Engineer: The target is CdiI from Pseudomonas: MMAAFSLSWVFGVGAQAKGGRNRFPSWDDVLSCLELIREGKGSVTLELASKTAVGPQSLQVQSEGGKYVVSLGEDDGVDYIVRSYRNLKLQGIPFEVLGDVWDGVLICDDFSILKNIFEEFFLTGDVSKELLN

The starting nanobody, numbered sequentially along its chain, is: QVQLQESGGGLVQPGGSLRLSCAASGRTPSNYDMSWFRQAPGKEREFVATAYRKLGSSFYADSVQGRFTVSRDNAKNTVYLQMNSLKPEDTAVYYCAITPVGMLSGSGAYWGQGTQVTVSS

In silico complex, binder last:
């Protein structure tokens, strides 16, 4: 059973920012948004169109300069939790992404990994816990 | 709702030490870090240190590295900041915060009321 999603995006910051939504996107639609933020500032969100009581609900990336903060929001039956990418090689190095400062342990710096995470979520409705935990 | 109460501030001479405590009570997020920030008169609030819950380590601002130690007592829902070799530049109101995992800025934080630390001869 293929999950149905809503795609939303914001490219740039401040007065120059442009955003939009696309209900029931194709994978090519999602990939196009990811490519537009690959090196720049922006965010891309893929959200289940029909909410479920339990399970992953929303996948978001915040991007600046080839650095990505990737978050999966999930209802685990008790609480709403956030699973995140871990990058131990960058631990202890601060990075600014879209006006917030993060420990590098939360930073994905590999666009191929980012694409794989979004594609897995798009195709299956979840992401492996080895990638987001 | 979560509530944070700082304690342990005061007046100390340069080179002295203080230990701050912050107890969290009420409902906390299921995964979070506990952090210390400070705000000197006329300046922006700035990050000091984080005691990571999930990541198993701590992170310090460059200005306090080697002088301050953050620690956590999970049984008491309490975070501590041991401040050694204090300098006049450390004078500030120190705030305890519950922060999003890995966040070193204050977006989305729950804040305590603050405790004054004054380093003066």

Analyst: All the structures and effects discussed here are computed predictions, and none has been checked by experiment.

Engineer: What does S30Q do in the first round?

Analyst: Predicted affinity is lower, so the starting sequence remains the working design. Binder Ser30, in CDR1, rests against target Asp79. With glutamine the complex cannot be modelled reliably, perhaps because the longer side chain fits that spot poorly.

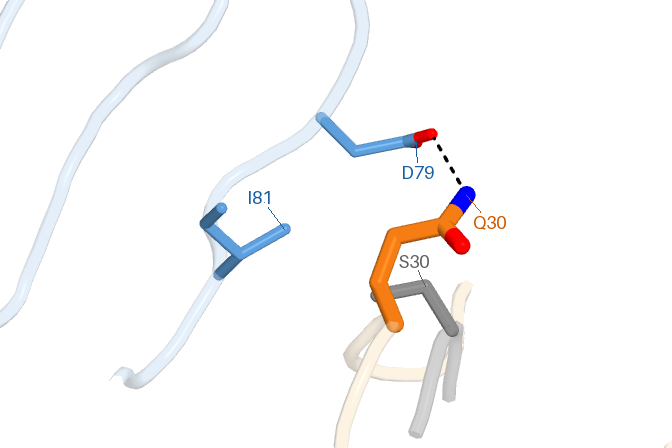
S30Q is shown with the old side chain in gray, the new one in orange and target Asp79 and Ile81 in blue. The close-ups each come from a single predicted structure, whose polar contacts are dashed; a bond that most other predictions lack is treated as absent in the text.

Engineer: What about S107F in CDR3?

Analyst: It gives a much lower predicted affinity and is dropped. Binder Ser107 hydrogen-bonds to target Asp100, while the variant has no dependable binding geometry. A phenyl ring cannot replace that bond and probably makes a poor neighbour for a carboxylate.

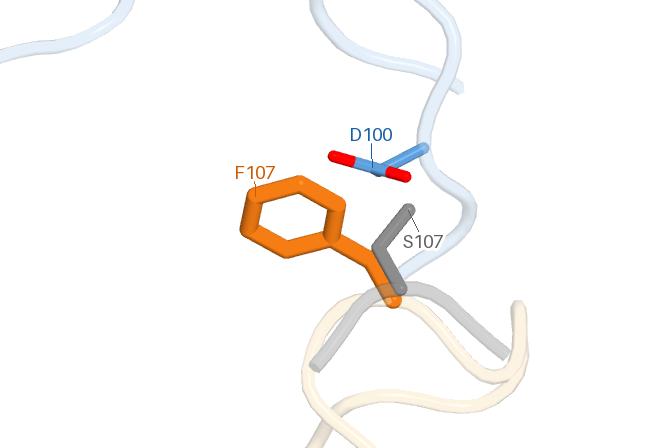
S107F is laid onto the earlier design's pose beside target Asp100.

Engineer: And M103K, in the same loop?

Analyst: Predicted affinity is higher, and Lys103 joins the working design. The methionine lies against target Asp100 and Trp102. Lysine's long side chain preserves that packing, and its positive tip adds a salt bridge to Asp100, the likely source of the gain.

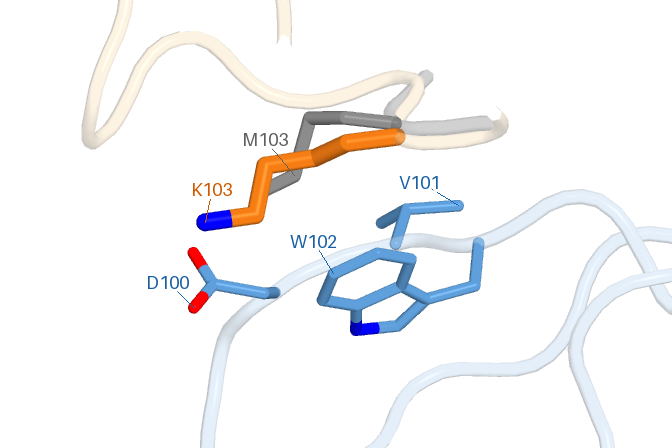
M103K is shown with target Asp100, Val101 and Trp102.

Engineer: How does Y52W fare?

Analyst: Much lower predicted affinity, so tyrosine stays. Binder Tyr52, in CDR2, both presses against target Asp103 and hydrogen-bonds to it. Tryptophan leaves the binder's placement uncertain. It is bulkier and has no hydroxyl, so it probably cannot meet the aspartate in the same way.

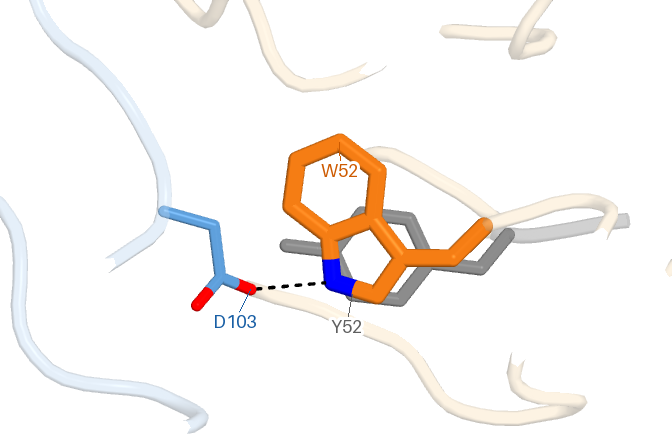
Y52W is shown beside target Asp103.

Engineer: What happens with the charge reversal R27D?

Analyst: Predicted affinity is lower, and arginine is retained. Neither residue holds a steady target contact from this CDR1 position, so contacts do not explain the result. Repulsion from nearby target Asp79 is one possibility.

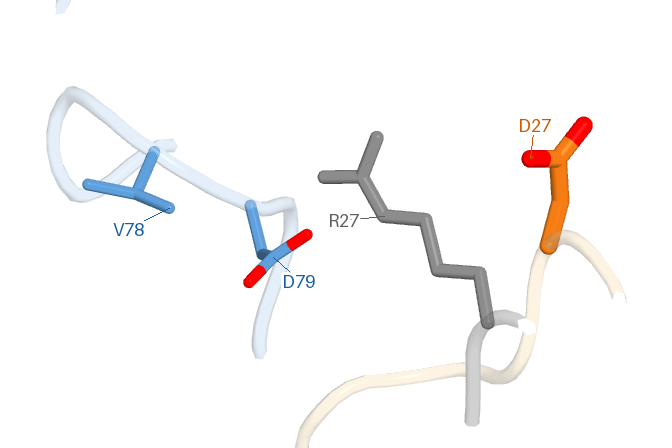
R27D is shown with target Val78 and Asp79.

Engineer: What about Y52F together with F59G?

Analyst: The pair makes predicted affinity much lower, and neither is kept. In CDR2, Y52F removes the hydroxyl that bonds to target Asp103, while F59G removes a ring lying across target Gly92, Pro94 and Asp103. No reliable complex emerges, and either loss could be responsible.

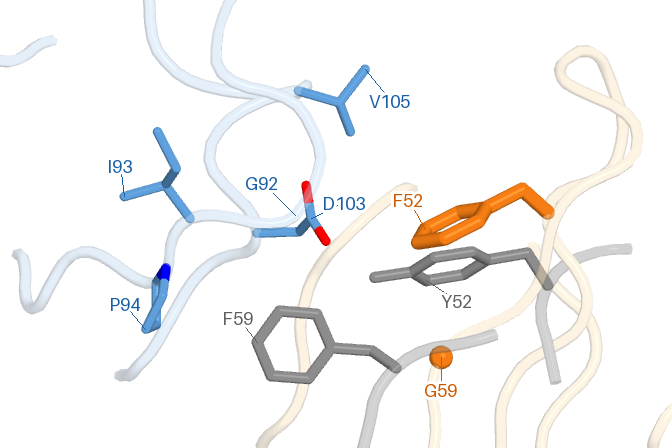
Y52F and F59G are shown with target Gly92, Ile93, Pro94, Asp103 and Val105.

Engineer: And L104Y?

Analyst: Predicted affinity is far lower, so leucine remains. Binder Leu104, in CDR3, pairs its backbone with target Val101 and nestles against the target strand from Val101 to Asp103. The variant's contacts are uncertain, but a larger, rigid ring may not fit where a branched aliphatic side chain does.

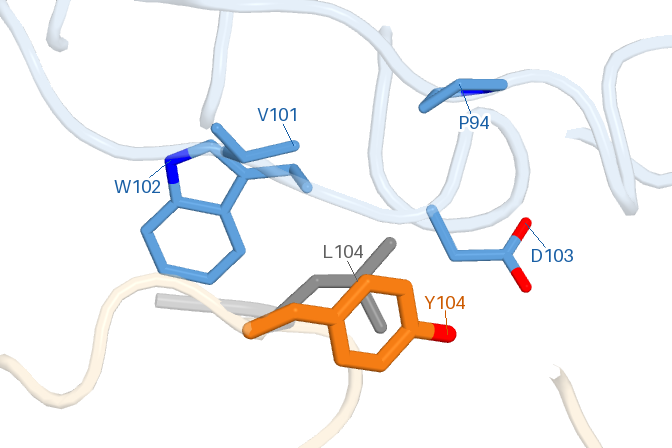
L104Y is laid onto the earlier design's pose with target Pro94, Val101, Trp102 and Asp103.

Engineer: This round combines K54R and V101T. What is the result?

Analyst: Predicted affinity is higher, and both enter the working design. In CDR2, Lys54 has no steady partner, whereas arginine brushes target Arg86 and Asn133. At binder position 101 in CDR3, threonine grazes target Trp102 and Leu106 just as valine does. Elsewhere, binder Ser30 gains a hydrogen bond to target Asp79, and binder Leu55 loses its packing with target Val105. Neither substitution can be credited alone.

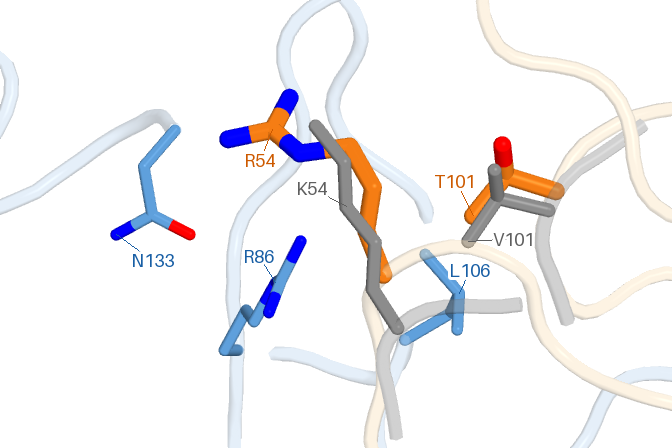
K54R and V101T are shown with target Arg86, Leu106 and Asn133.

Engineer: What does G102D do?

Analyst: It leaves predicted affinity much lower and is discarded. Binder Gly102, in CDR3, hydrogen-bonds to target Asp103 backbone to backbone. With aspartate there is no trustworthy arrangement, suggesting that this close approach leaves little room for a side chain, particularly an acidic one.

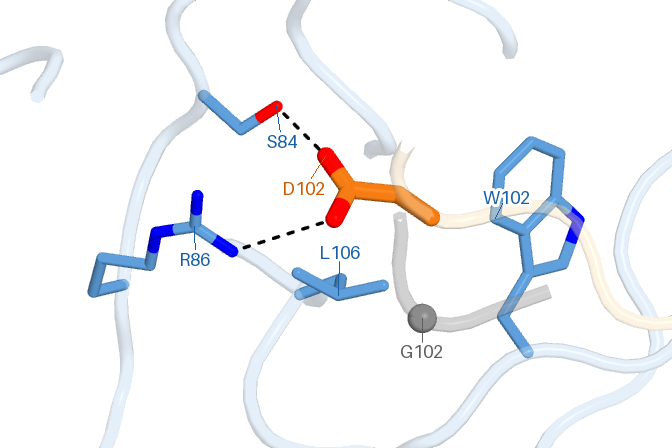
G102D is shown with target Ser84, Arg86, Trp102 and Leu106.

Engineer: How about K103T with S105P?

Analyst: Predicted affinity is far lower, and the working design stands. Binder Lys103 supplies the salt bridge to target Asp100, and binder Ser105 hydrogen-bonds to that aspartate and to the backbone of target Val101. The variant cannot be placed with confidence. Threonine lacks lysine's reach and charge, and proline has neither a hydroxyl nor a backbone NH, so both could contribute.

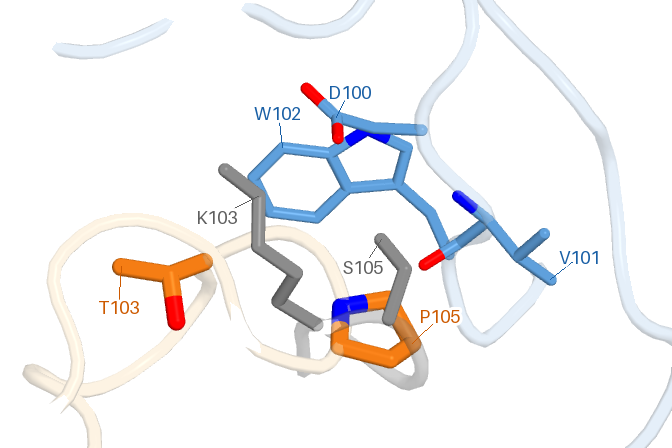
K103T and S105P are laid onto the earlier design's pose with target Asp100, Val101 and Trp102.

Engineer: And T99L?

Analyst: Predicted affinity is much higher, so Leu99 is carried forward. Neither side chain at this CDR3 position steadily touches the target. Binder Leu55 regains its contact with target Val105, while binder Ser30 loses its hydrogen bond to target Asp79. Those shifts hardly explain so large a gain. Leucine may support the loop's shape from within, but that is conjecture.

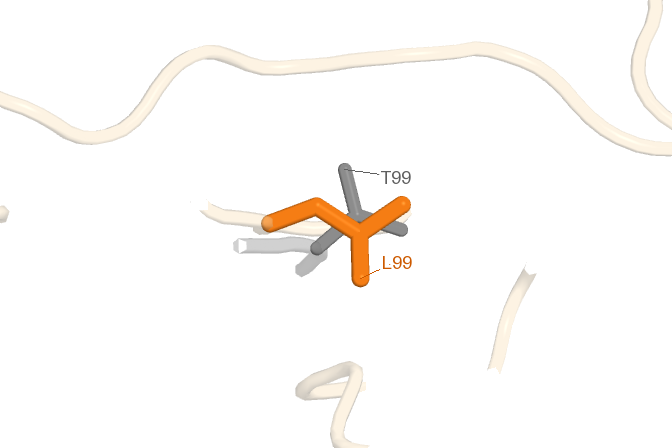
T99L is shown with no target residue close enough to be drawn.

Engineer: What if T101V and K103M restore those starting residues?

Analyst: Much lower predicted affinity follows, so Thr101 and Lys103 stay. Methionine still lies against target Asp100 and Trp102 but forms no salt bridge. Binder Val101 still grazes target Trp102 and Leu106, without the light touch on target Arg86 that threonine now makes. Binder Ser105 gains a backbone hydrogen bond with target Val101, and binder Phe59 slips off target Pro94. The earlier M103K round points to the lost charge as part of the cause.

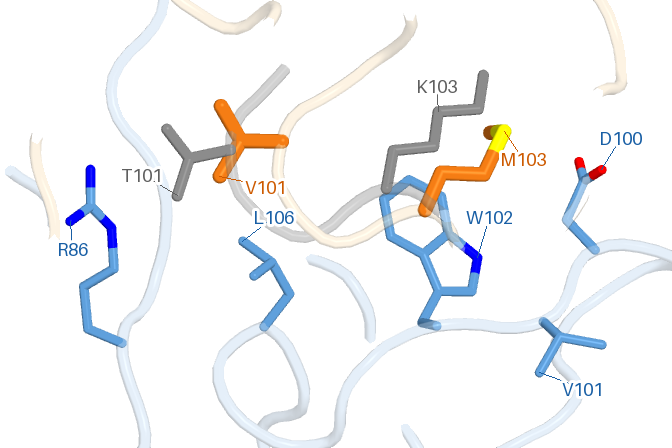
T101V and K103M are shown with target Arg86, Asp100, Val101, Trp102 and Leu106.

Engineer: How do R54Y and T101A fare together?

Analyst: They give a far lower predicted affinity, and both are dropped. Binder Arg54 sits near the like charge of target Arg86, while tyrosine finds no steady partner. Alanine keeps the faint contacts with target Trp102 and Leu106, but not Arg86. Binder Ser107 gains a hydrogen bond to target Asp100, and binder Phe59 loses its packing with target Asp103. The two substitutions' effects cannot be separated.

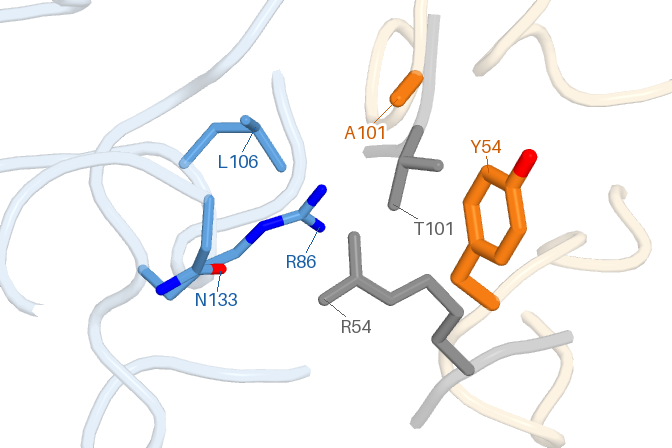
R54Y and T101A are shown with target Arg86, Leu106 and Asn133.

Engineer: And R54G alone?

Analyst: Predicted affinity is much lower, so arginine stays. Glycine removes the apparent repulsion with target Arg86, yet the binder no longer settles into a reliable position. The contacts do not explain this. Arginine's reach may be useful, or glycine may loosen CDR2.

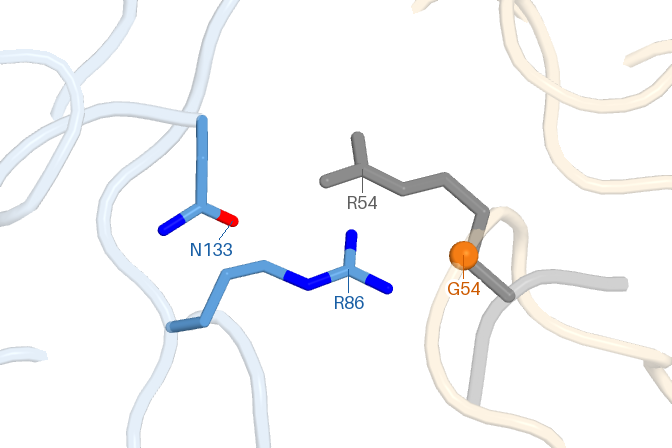
R54G is shown with target Arg86 and Asn133.

Engineer: What does N31G do in CDR1?

Analyst: Predicted affinity is higher, and the working design takes Gly31. Asparagine leans on target Val82 and hydrogen-bonds to its backbone, whereas glycine only skims it. However, binder Ser30 now pairs backbones with Val82, binder Tyr32 settles against the same valine, and binder Pro29 meets target Asp79. Removing the side chain seems to let the surrounding loop fit more closely.

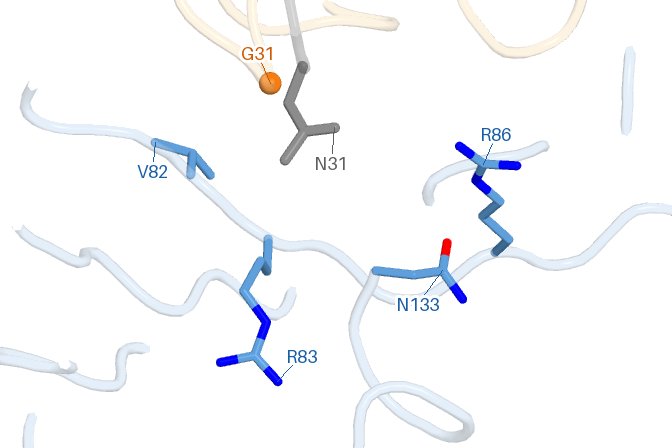
N31G is shown with target Val82, Arg83, Arg86 and Asn133.

Engineer: What about T101D with L104F?

Analyst: Predicted affinity is far lower, and neither is adopted. Binder Asp101 trades threonine's faint contacts with target Trp102 and Leu106 for a salt bridge to target Arg86, and Phe104 keeps leucine's strand contacts. But binder Phe59 comes away from target Pro94 and Asp103, and binder Pro100 from target Trp102. A ring at position 104 may displace its neighbours, which would fit L104Y, though the aspartate could also be responsible.

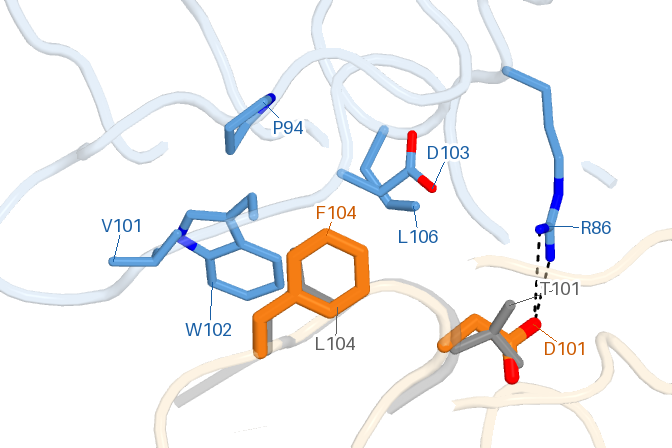
T101D and L104F are shown with target Arg86, Pro94, Val101, Trp102, Asp103 and Leu106.

Engineer: Which design is best overall?

Analyst: The one carrying N31G, K54R, T99L, V101T and M103K, whose predicted affinity is much higher than the starting design's and whose interface is confidently modelled. Its sequence is: QVQLQESGGGLVQPGGSLRLSCAASGRTPSGYDMSWFRQAPGKEREFVATAYRRLGSSFYADSVQGRFTVSRDNAKNTVYLQMNSLKPEDTAVYYCAILPTGKLSGSGAYWGQGTQVTVSS

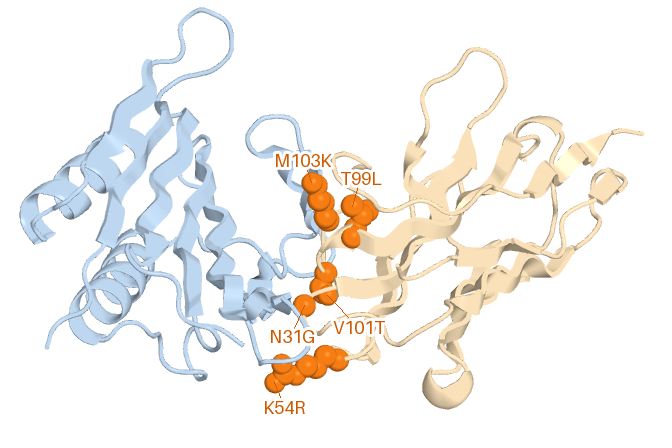
The final complex shows the target in pale blue and the binder in pale orange, with side chains that differ from the start as orange spheres.

Engineer: So what does this target want from a binder?

Analyst: The predictions favor a CDR3 that lies along the target strand from Asp100 to Asp103. On the binder, that means glycine at 102 for a close backbone approach, lysine at 103 for packing and charge, leucine at 104 for a compact hydrophobic fit, and small hydroxyl side chains at 105 and 107. Leu99 is favored without steady target contact, while Thr101 gains only alongside Arg54.

In CDR2, they favor Tyr52 bonding to target Asp103 and the ring of Phe59 over target Pro94. Binder Arg54 is worth keeping despite its like-charged neighbour, and in the final model it hydrogen-bonds to the backbone of target Asn133. In CDR1, they favor Gly31, which appears to bring the loop onto target Val82, and Arg27, which ends up in a salt bridge with target Asp79.

They argue against bulkier rings at binder positions 52, 104 and 107, glutamine at 30, glycine at 54, and aspartate at 27 or 102. Even a new salt bridge can accompany lower predicted affinity when the packing around it is lost.